Mutating a minibinder against a ChrR-like cupin domain

A glutamate, set in a loop just past a strand that runs histidine, serine, histidine, marks the site examined here on the target, a bacterial ChrR-like cupin domain-containing protein. All structures and binding effects described below come from computation, not from measurement.

Target sequence: MRMEPTPKFMAVNTSKIEWRDGAKLLGHPPGVQVKIIAEGSDEISERVDKLVKFPSGYVEPRHSHEYFHSTLVLEGEMHVAGKILRPGDYVYGGTEPHGPYHYPVGCMVYSAGRSKKMDQIHKREK

Starting minibinder, 92 residues: VEEIYDARMIIRPLDRPDFYLIIRVRVIFNPETGELEVLPANPKHGVLTEEEVEEVLRKAARAAIGERDSPEPIRKRIRVGGRDFEVTIVFL

A model of the two together, with the target as the first chain:
Amino acid sequence: MRMEPTPKFMAVNTSKIEWRDGAKLLGHPPGVQVKIIAEGSDEISERVDKLVKFPSGYVEPRHSHEYFHSTLVLEGEMHVAGKILRPGDYVYGGTEPHGPYHYPVGCMVYSAGRSKKMDQIHKREK
Amino acid sequence: VEEIYDARMIIRPLDRPDFYLIIRVRVIFNPETGELEVLPANPKHGVLTEEEVEEVLRKAARAAIGERDSPEPIRKRIRVGGRDFEVTIVFL
Repeated sequence: MRMEPTPKFMAVNTSKIEWRDGAKLLGHPPGVQVKIIAEGSDEISERVDKLVKFPSGYVEPRHSHEYFHSTLVLEGEMHVAGKILRPGDYVYGGTEPHGPYHYPVGCMVYSAGRSKKMDQIHKREK
Repeated sequence: VEEIYDARMIIRPLDRPDFYLIIRVRVIFNPETGELEVLPANPKHGVLTEEEVEEVLRKAARAAIGERDSPEPIRKRIRVGGRDFEVTIVFL
């Protein structure tokens, strides 16, 4: 999927955005649904802002990635690092391995992902 | 002429089903010569060594490049250093 420029301004009602398969769109393990709110690149970074819905009983294994994710719990519970995060609770995930995450009653979160632009991190050397 | 493909790769060591790594890569491929180079984003790998990851990415890109126009995730089994990996490749 080619990254387009991020809109300079937008406002949306996320209830009007359809849930889509997170495994197919973003590489999530199967069973996760996502709403892509905003995605694209700007002067500084590439971004994906999304809602993510985890079904009851879902387990997300420990993993690492180059994206930094800021996550706010909106519904349900997120169990991680011996904590139970509830609506209003926040977690930040960087490049260090993190998880596992357990969602025994399900969970919906807002997640803002940021990474360096691909052109800035990939250079060809002679 | 070199072709450039950005991709997301999900690397699952089969001996560690409790772990995976997600990494973006740039694949530089020359269809006339068959030369292929893989440039990973600068990630921390944790459980895996840098050498393991680099070789897994290279082998996965080589195995998947012929399917680069696929609209579906590509899954490949890759063996490096006596370990087996399942790699899912999504060309962006």

Each candidate adds mutations to the running best. At first this is the starting design, which cannot be placed reliably on the target.

Predicted affinity for the target after A41L/V90I/L92Q is improved. The binder now has a defined position, with Leu41 in a loop resting against target Glu66 and Met118. Binder Ile90, in the fifth strand, meets target Leu26, and the terminal Gln92 grazes target Arg2. Leucine plausibly covers surface that alanine cannot reach, but its share cannot be separated from the others. All three mutations are carried forward.

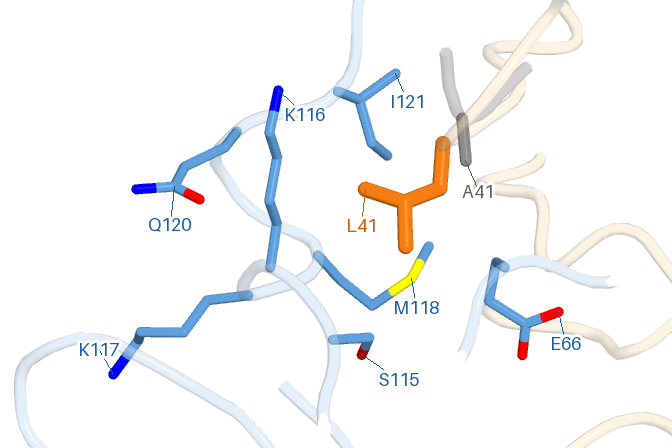
The A41L site, with the old side chain in gray, the new one in orange and target residues including Glu66, Met118 and Ile121 in blue. Dashes in these pictures mark polar contacts in a single prediction; some don't hold up in repeat predictions, and the text doesn't count them.

Here I22N is examined, and predicted binding is greatly enhanced. Binder Ile22, in the second strand, pairs its backbone with target Ser64 and leans on target His65. Asn22 keeps the pairing, hydrogen-bonds to the backbone of target Leu26 and Gly27, and sits against Gly27. The likely advantage is that an amide can satisfy exposed backbone groups, which a hydrocarbon cannot. Binder Lys44 also gains contacts with target Ser64 and Glu96, while binder Arg24 loses a hydrogen bond to target Ser115. I22N is kept.

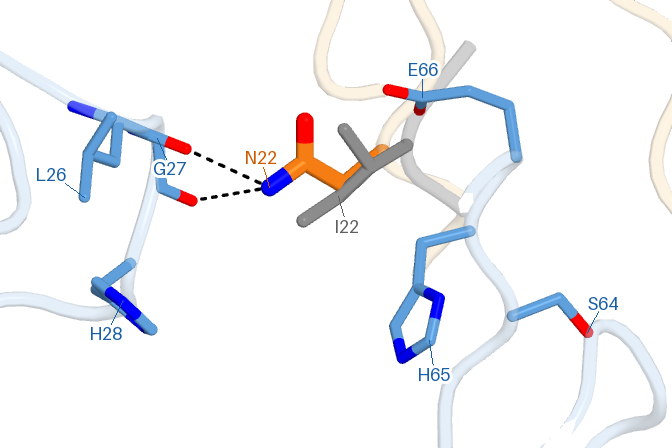
I22N among target Leu26, Gly27, Ser64 and His65.

The F19D variant's modelled binding falls far below that of the running best. Binder Phe19, in the second strand, lies against target Arg62 and His63, and with aspartate there the complex has no dependable arrangement. A short carboxylate apparently cannot replace the ring's broad packing surface, even beside an arginine. Phe19 stays.

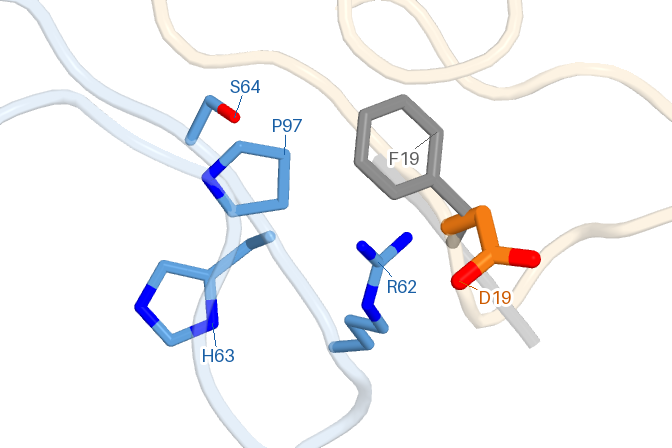
F19D laid onto the earlier design's pose, near target Arg62, His63 and Pro97.

With I90R, the binder is expected to bind the target less readily. Binder Ile90 now only skims target Ala23, Lys24 and Gly27, whereas Arg90 lies along Lys24 and hydrogen-bonds to its backbone. However, binder Asn22 loses its hold on target Gly27, and binder Arg8 leaves target Leu26. The new contact seems to come at the cost of more useful ones nearby, and Ile90 stays.

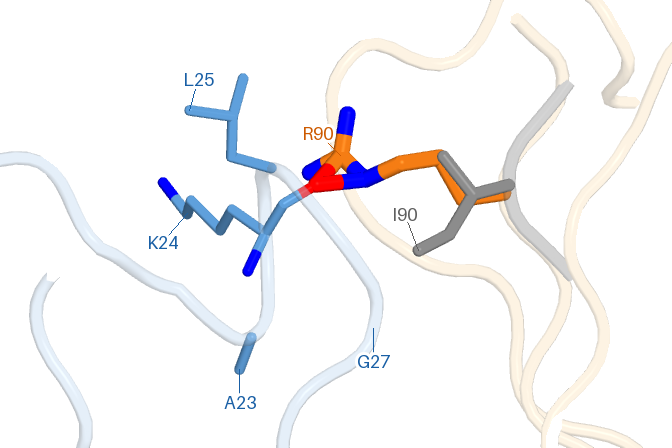
I90R beside target Ala23, Lys24 and Gly27.

Computed affinity after E2N/L21H/N22S is essentially unchanged. Binder position 2 has no lasting contact in either form. In the second strand, His21 adds hydrogen bonds to target Ser64 and packing against target His65, while Ser22 keeps the backbone pairing but loses the bonds to target Leu26 and Gly27. Gains at one position may offset losses at its neighbor, though neither is tested alone. The mutations are not adopted.

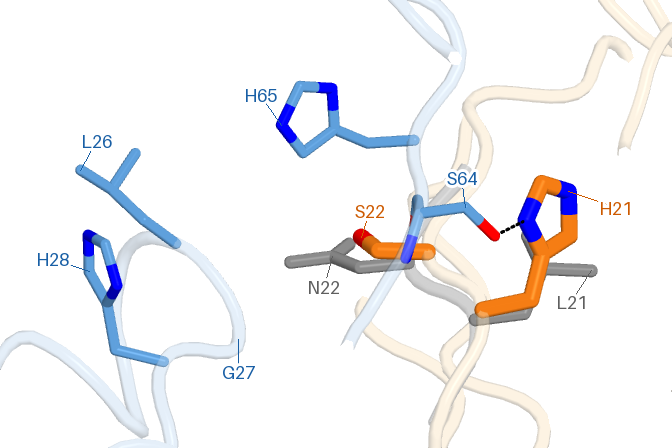
N22S and L21H with target Leu26, Gly27, Ser64 and His65.

Here R8A/E37D/L41Y is examined, and predicted binding is sharply diminished. In the running best, Arg8 of the first strand rests on target Leu26 and forms a salt bridge with target Glu66. Binder Leu41 fits among target Glu66, Lys116, Met118 and Ile121, and binder Glu37 has no regular partner. The candidate cannot be placed with confidence. Removing the bridge or crowding the leucine's niche could each be responsible, and the set is dropped.

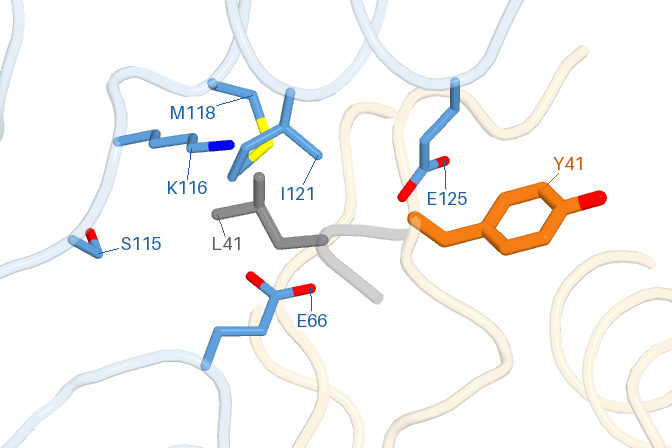
L41Y among target Glu66, Lys116, Met118 and Ile121.

The P43A/K44D variant outperforms the running best in modelled binding. In this binder loop, Ala43 touches target His65 as proline did. Asp44 retains the lysine's contacts with target Ser64 and Glu96, and adds a backbone pairing with target Thr95 and packing against target Pro97. Because it also puts a negative charge near Glu96, a better loop fit is a likelier explanation than charge attraction. Both mutations are carried forward.

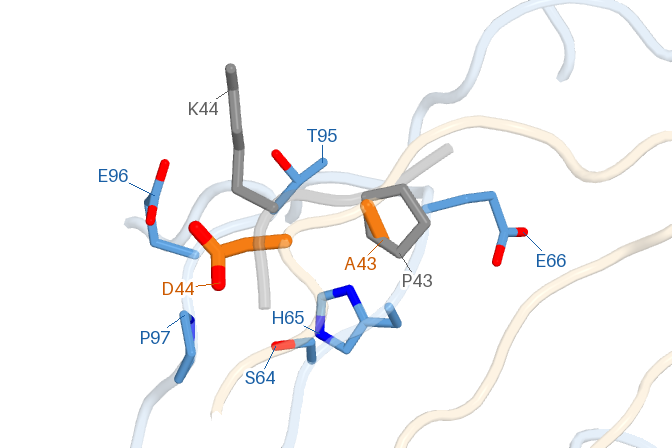
K44D and P43A beside target Ser64, His65, Thr95, Glu96 and Pro97.

With Y5E, the binder is predicted to bind about as before. Binder position 5, in the first strand, makes no persistent target contact as either tyrosine or glutamate, which probably explains why so large a chemical change matters so little. Tyr5 is retained.

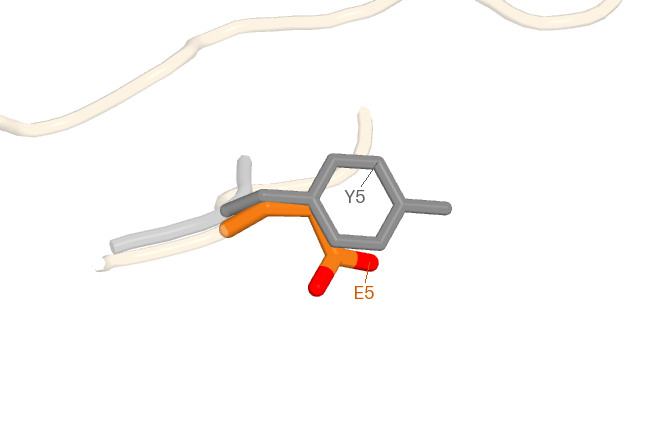
Y5E, with no target residue near enough to be drawn.

Predicted affinity after R8N is greatly reduced. Binder Asn8 just brushes target Leu26 and forms no salt bridge with target Glu66. New contacts from binder Arg24 to target Tyr67 and Ser115 do not make up the difference. This mutation isolates position 8 and suggests that it needs arginine's reach, its positive charge or both. Arg8 stays.

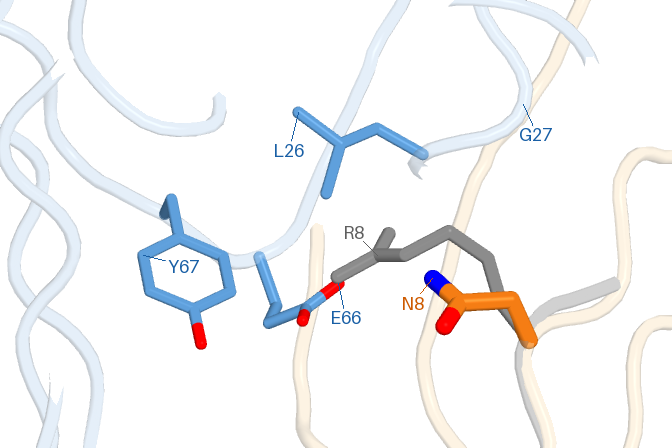
R8N near target Leu26, Gly27, Glu66 and Tyr67.

Here R8W/I23V/R24Y/R26Q is examined, and computed binding is severely diminished. Binder Arg8, Arg24 and Arg26 form salt bridges with target Glu66, Glu46 and Asp119 respectively, and binder Ile23 contacts target His65. After the mutations, no reliable bound arrangement remains. Stripping positive charge from a face that meets acidic residues is a plausible cause, although losing Arg8 alone might suffice. None is kept.

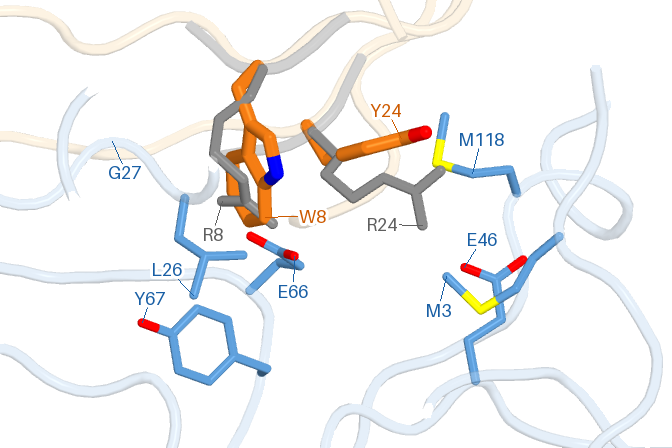
R8W and R24Y laid onto the earlier design's pose, with target Leu26, Glu46, Glu66 and Met118.

The I10V/I23N/P71K/F91W variant's predicted binding surpasses that of the running best. Binder Val10, in the first strand, meets target Gly27 as isoleucine did, and binder Asn23 trades packing on target His65 for a glancing contact with target Glu66. Binder loop position 71 still only grazes target Lys24, and position 91 remains without a steady partner. Elsewhere, binder Asn42 and Ala43 gain contacts with target Lys116 and Glu66 respectively, while binder Arg24 loses a backbone hydrogen bond to Glu66. These shifts do not clearly explain the gain. All four mutations are carried forward.

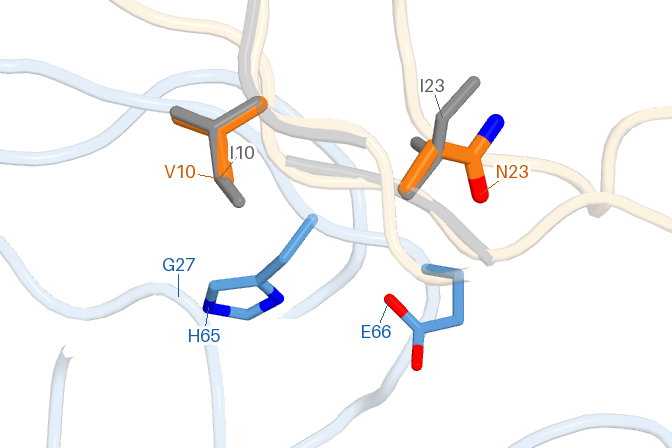
I10V and I23N with target Gly27, His65 and Glu66.

With D6N/L21R/R24M, the binder is expected to bind far less readily. Binder Met24 still lies against target Met118 but cannot form the arginine's salt bridge with target Glu46. Binder Asn6 draws away from Met118, and binder Arg21 exchanges packing on target Ser64 for a hydrogen bond. Further contacts with target Lys116, Met118 and Ile121 disappear. The missing bridge is a reasonable suspect, though it is not isolated, and the set is discarded.

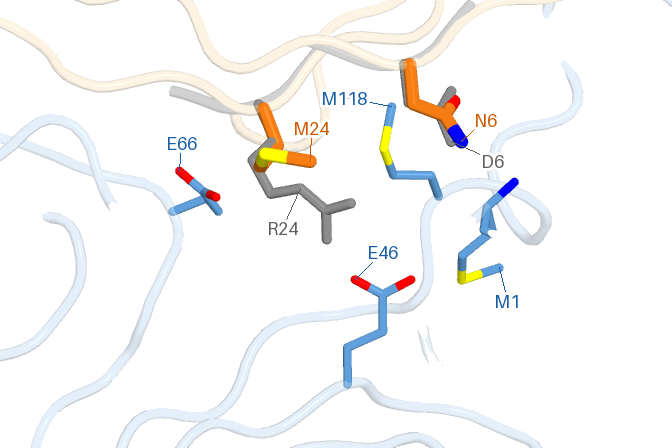
R24M and D6N near target Glu46, Glu66 and Met118.

Modelled affinity after N22I/I28V/D44K is much reduced. Binder Ile22 forfeits the hydrogen bonds to target Leu26 and Gly27, and the shorter Val28 no longer reaches target Lys123. Binder Lys44 keeps none of the aspartate's contacts with target Ser64, Thr95, Glu96 and Pro97, despite carrying a charge opposite to Glu96. The decline agrees with the earlier gains at positions 22 and 44, and the running best stands.

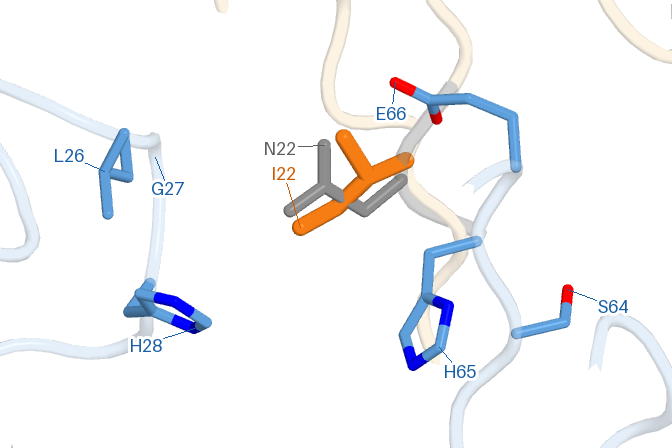
N22I among target Leu26, Gly27, Ser64, His65 and Glu66.

Here N22I/L41A/E86D is examined, and predicted binding is strongly diminished. Binder Ile22 retains only its backbone pairing with target Ser64. Binder Ala41 still touches target Glu66 but falls short of target Met118 and Ile121, while binder position 86 has no stable contact either way. Lost hydrogen bonds and lost nonpolar packing may both contribute. The mutations are dropped.

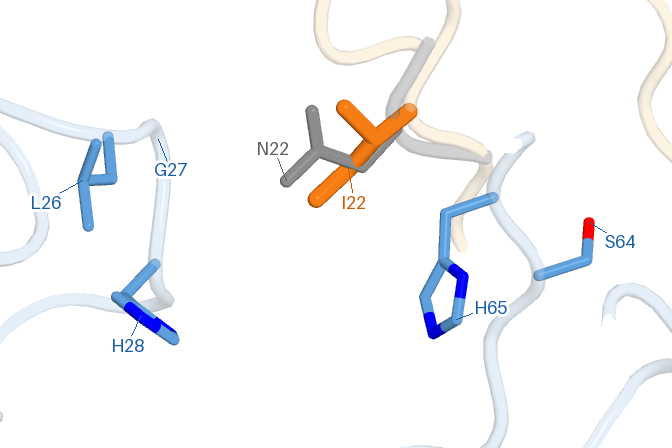
N22I beside target Leu26, Gly27, His28 and Ser64.

The R8A/L21F/I90Y variant's computed binding trails the running best by a wide margin. The replaced binder residues include Arg8, which engages target Leu26 and Glu66, and Leu21, which rests on target Ser64, along with the more peripheral Ile90. The candidate finds no convincing position on the target. This fits the cost of removing Arg8, so it says little about the two new rings. None is adopted.

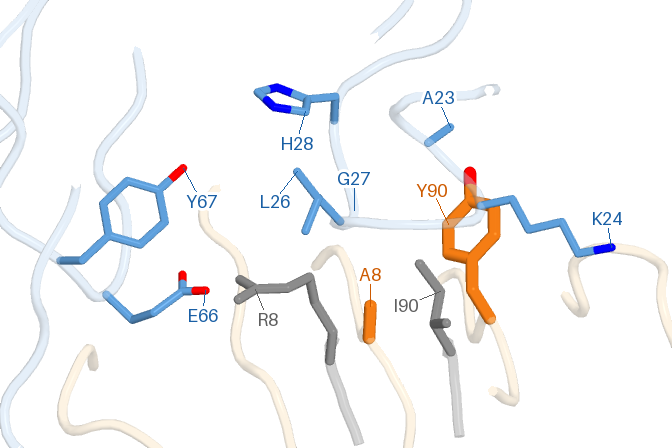
R8A and I90Y with target Lys24, Leu26, Gly27 and Glu66.

With A43T, the binder is predicted to bind less readily. Binder Ala43 nestles against target His65 and Glu66, whereas Thr43 holds no steady contact. Binder Asn42 shifts from target Lys116 onto those two residues, and binder Asp44 loses target Thr95 and Pro97. The branched side chain appears to disturb the seating of the loop, and Ala43 stays.

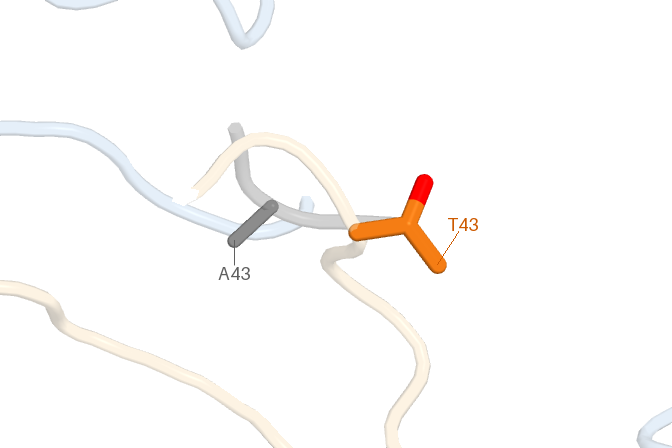
A43T with the old binder laid onto the new pose and no target residue close enough to be drawn.

Expected affinity after N23D/I28V/E72R is greatly reduced. Binder Asp23 brings a negative charge close to target Glu66, and binder Val28 again loses target Lys123. In a binder loop, Arg72 abolishes the salt bridge that Glu72 makes with target Lys24. Each change is plausibly harmful, but their shares are unknown, and none is kept.

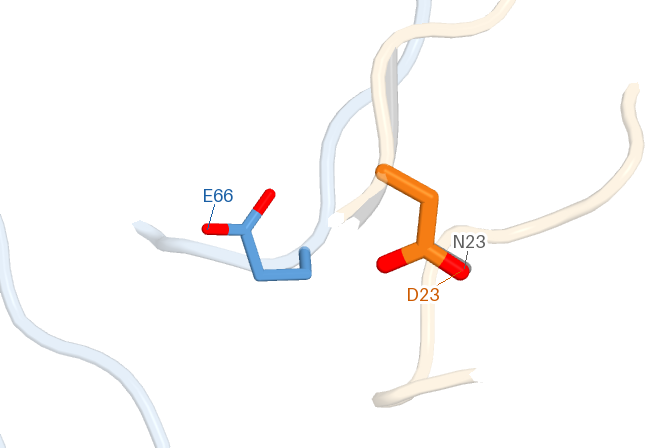
N23D beside target Glu66.

Here R8Y/Y20L/N22Y/I28W is examined, and modelled binding is heavily diminished. In the running best, Tyr20 lies against target Pro29, Pro61 and His63 while pairing its backbone with target Arg62 and Ser64. The candidate removes that ring together with the binder's Arg8 charge and Asn22 amide, and enlarges position 28 beside target Lys123. No trustworthy placement results, and no single mutation can be blamed. The set is discarded.

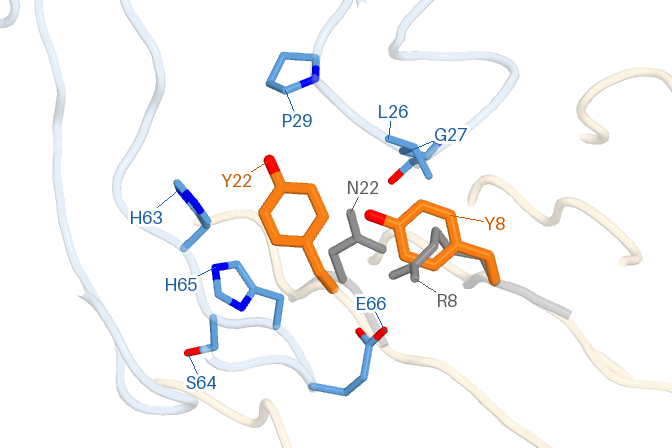
N22Y and R8Y laid onto the earlier design's pose, with target Leu26, Gly27, Ser64 and Glu66.

The best design overall is the I10V/I23N/P71K/F91W candidate, which also inherits A41L/V90I/L92Q, I22N and P43A/K44D. Its interface is modelled with confidence, and its predicted binding is far better than that of the starting design.

Final sequence: VEEIYDARMVIRPLDRPDFYLNNRVRVIFNPETGELEVLPLNADHGVLTEEEVEEVLRKAARAAIGERDSKEPIRKRIRVGGRDFEVTIIWQ

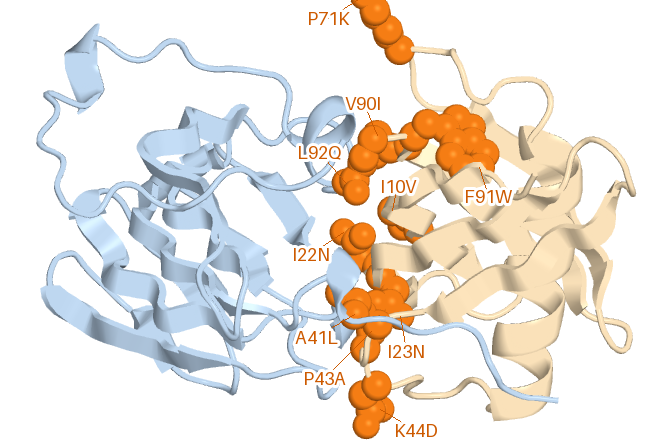
The whole final complex, with the target in pale blue, the binder in pale orange and side chains that differ from the start as orange spheres.

The predictions favor a binder whose second strand pairs with the backbone of target Arg62 and Ser64 through positions 20 and 22. Single mutations give the clearest support to three binder side chains: a ring at Phe19 to cover target His63 and Pro97, a compact hydrogen-bonding group at Asn22 for the backbone of target Leu26 and Gly27, and a long positive side chain at Arg8 for target Leu26 and Glu66. They also favor a small residue at binder position 43, in the loop that carries Asp44 to target Thr95. Evidence from combined mutations is less direct, but points to binder Arg24 opposite target Glu46, binder Glu72 opposite target Lys24, and a medium-sized nonpolar residue such as binder Leu41 against target Met118 and Ile121.

The predictions disfavor replacing binder Arg8, or placing aspartate at 19, isoleucine at 22, threonine at 43 or arginine at 90. More tentatively, they disfavor a negative charge at binder position 23 and a shorter side chain at 28. A new contact is of little predicted value on this target when it displaces those already holding the binder's strand and loop in place.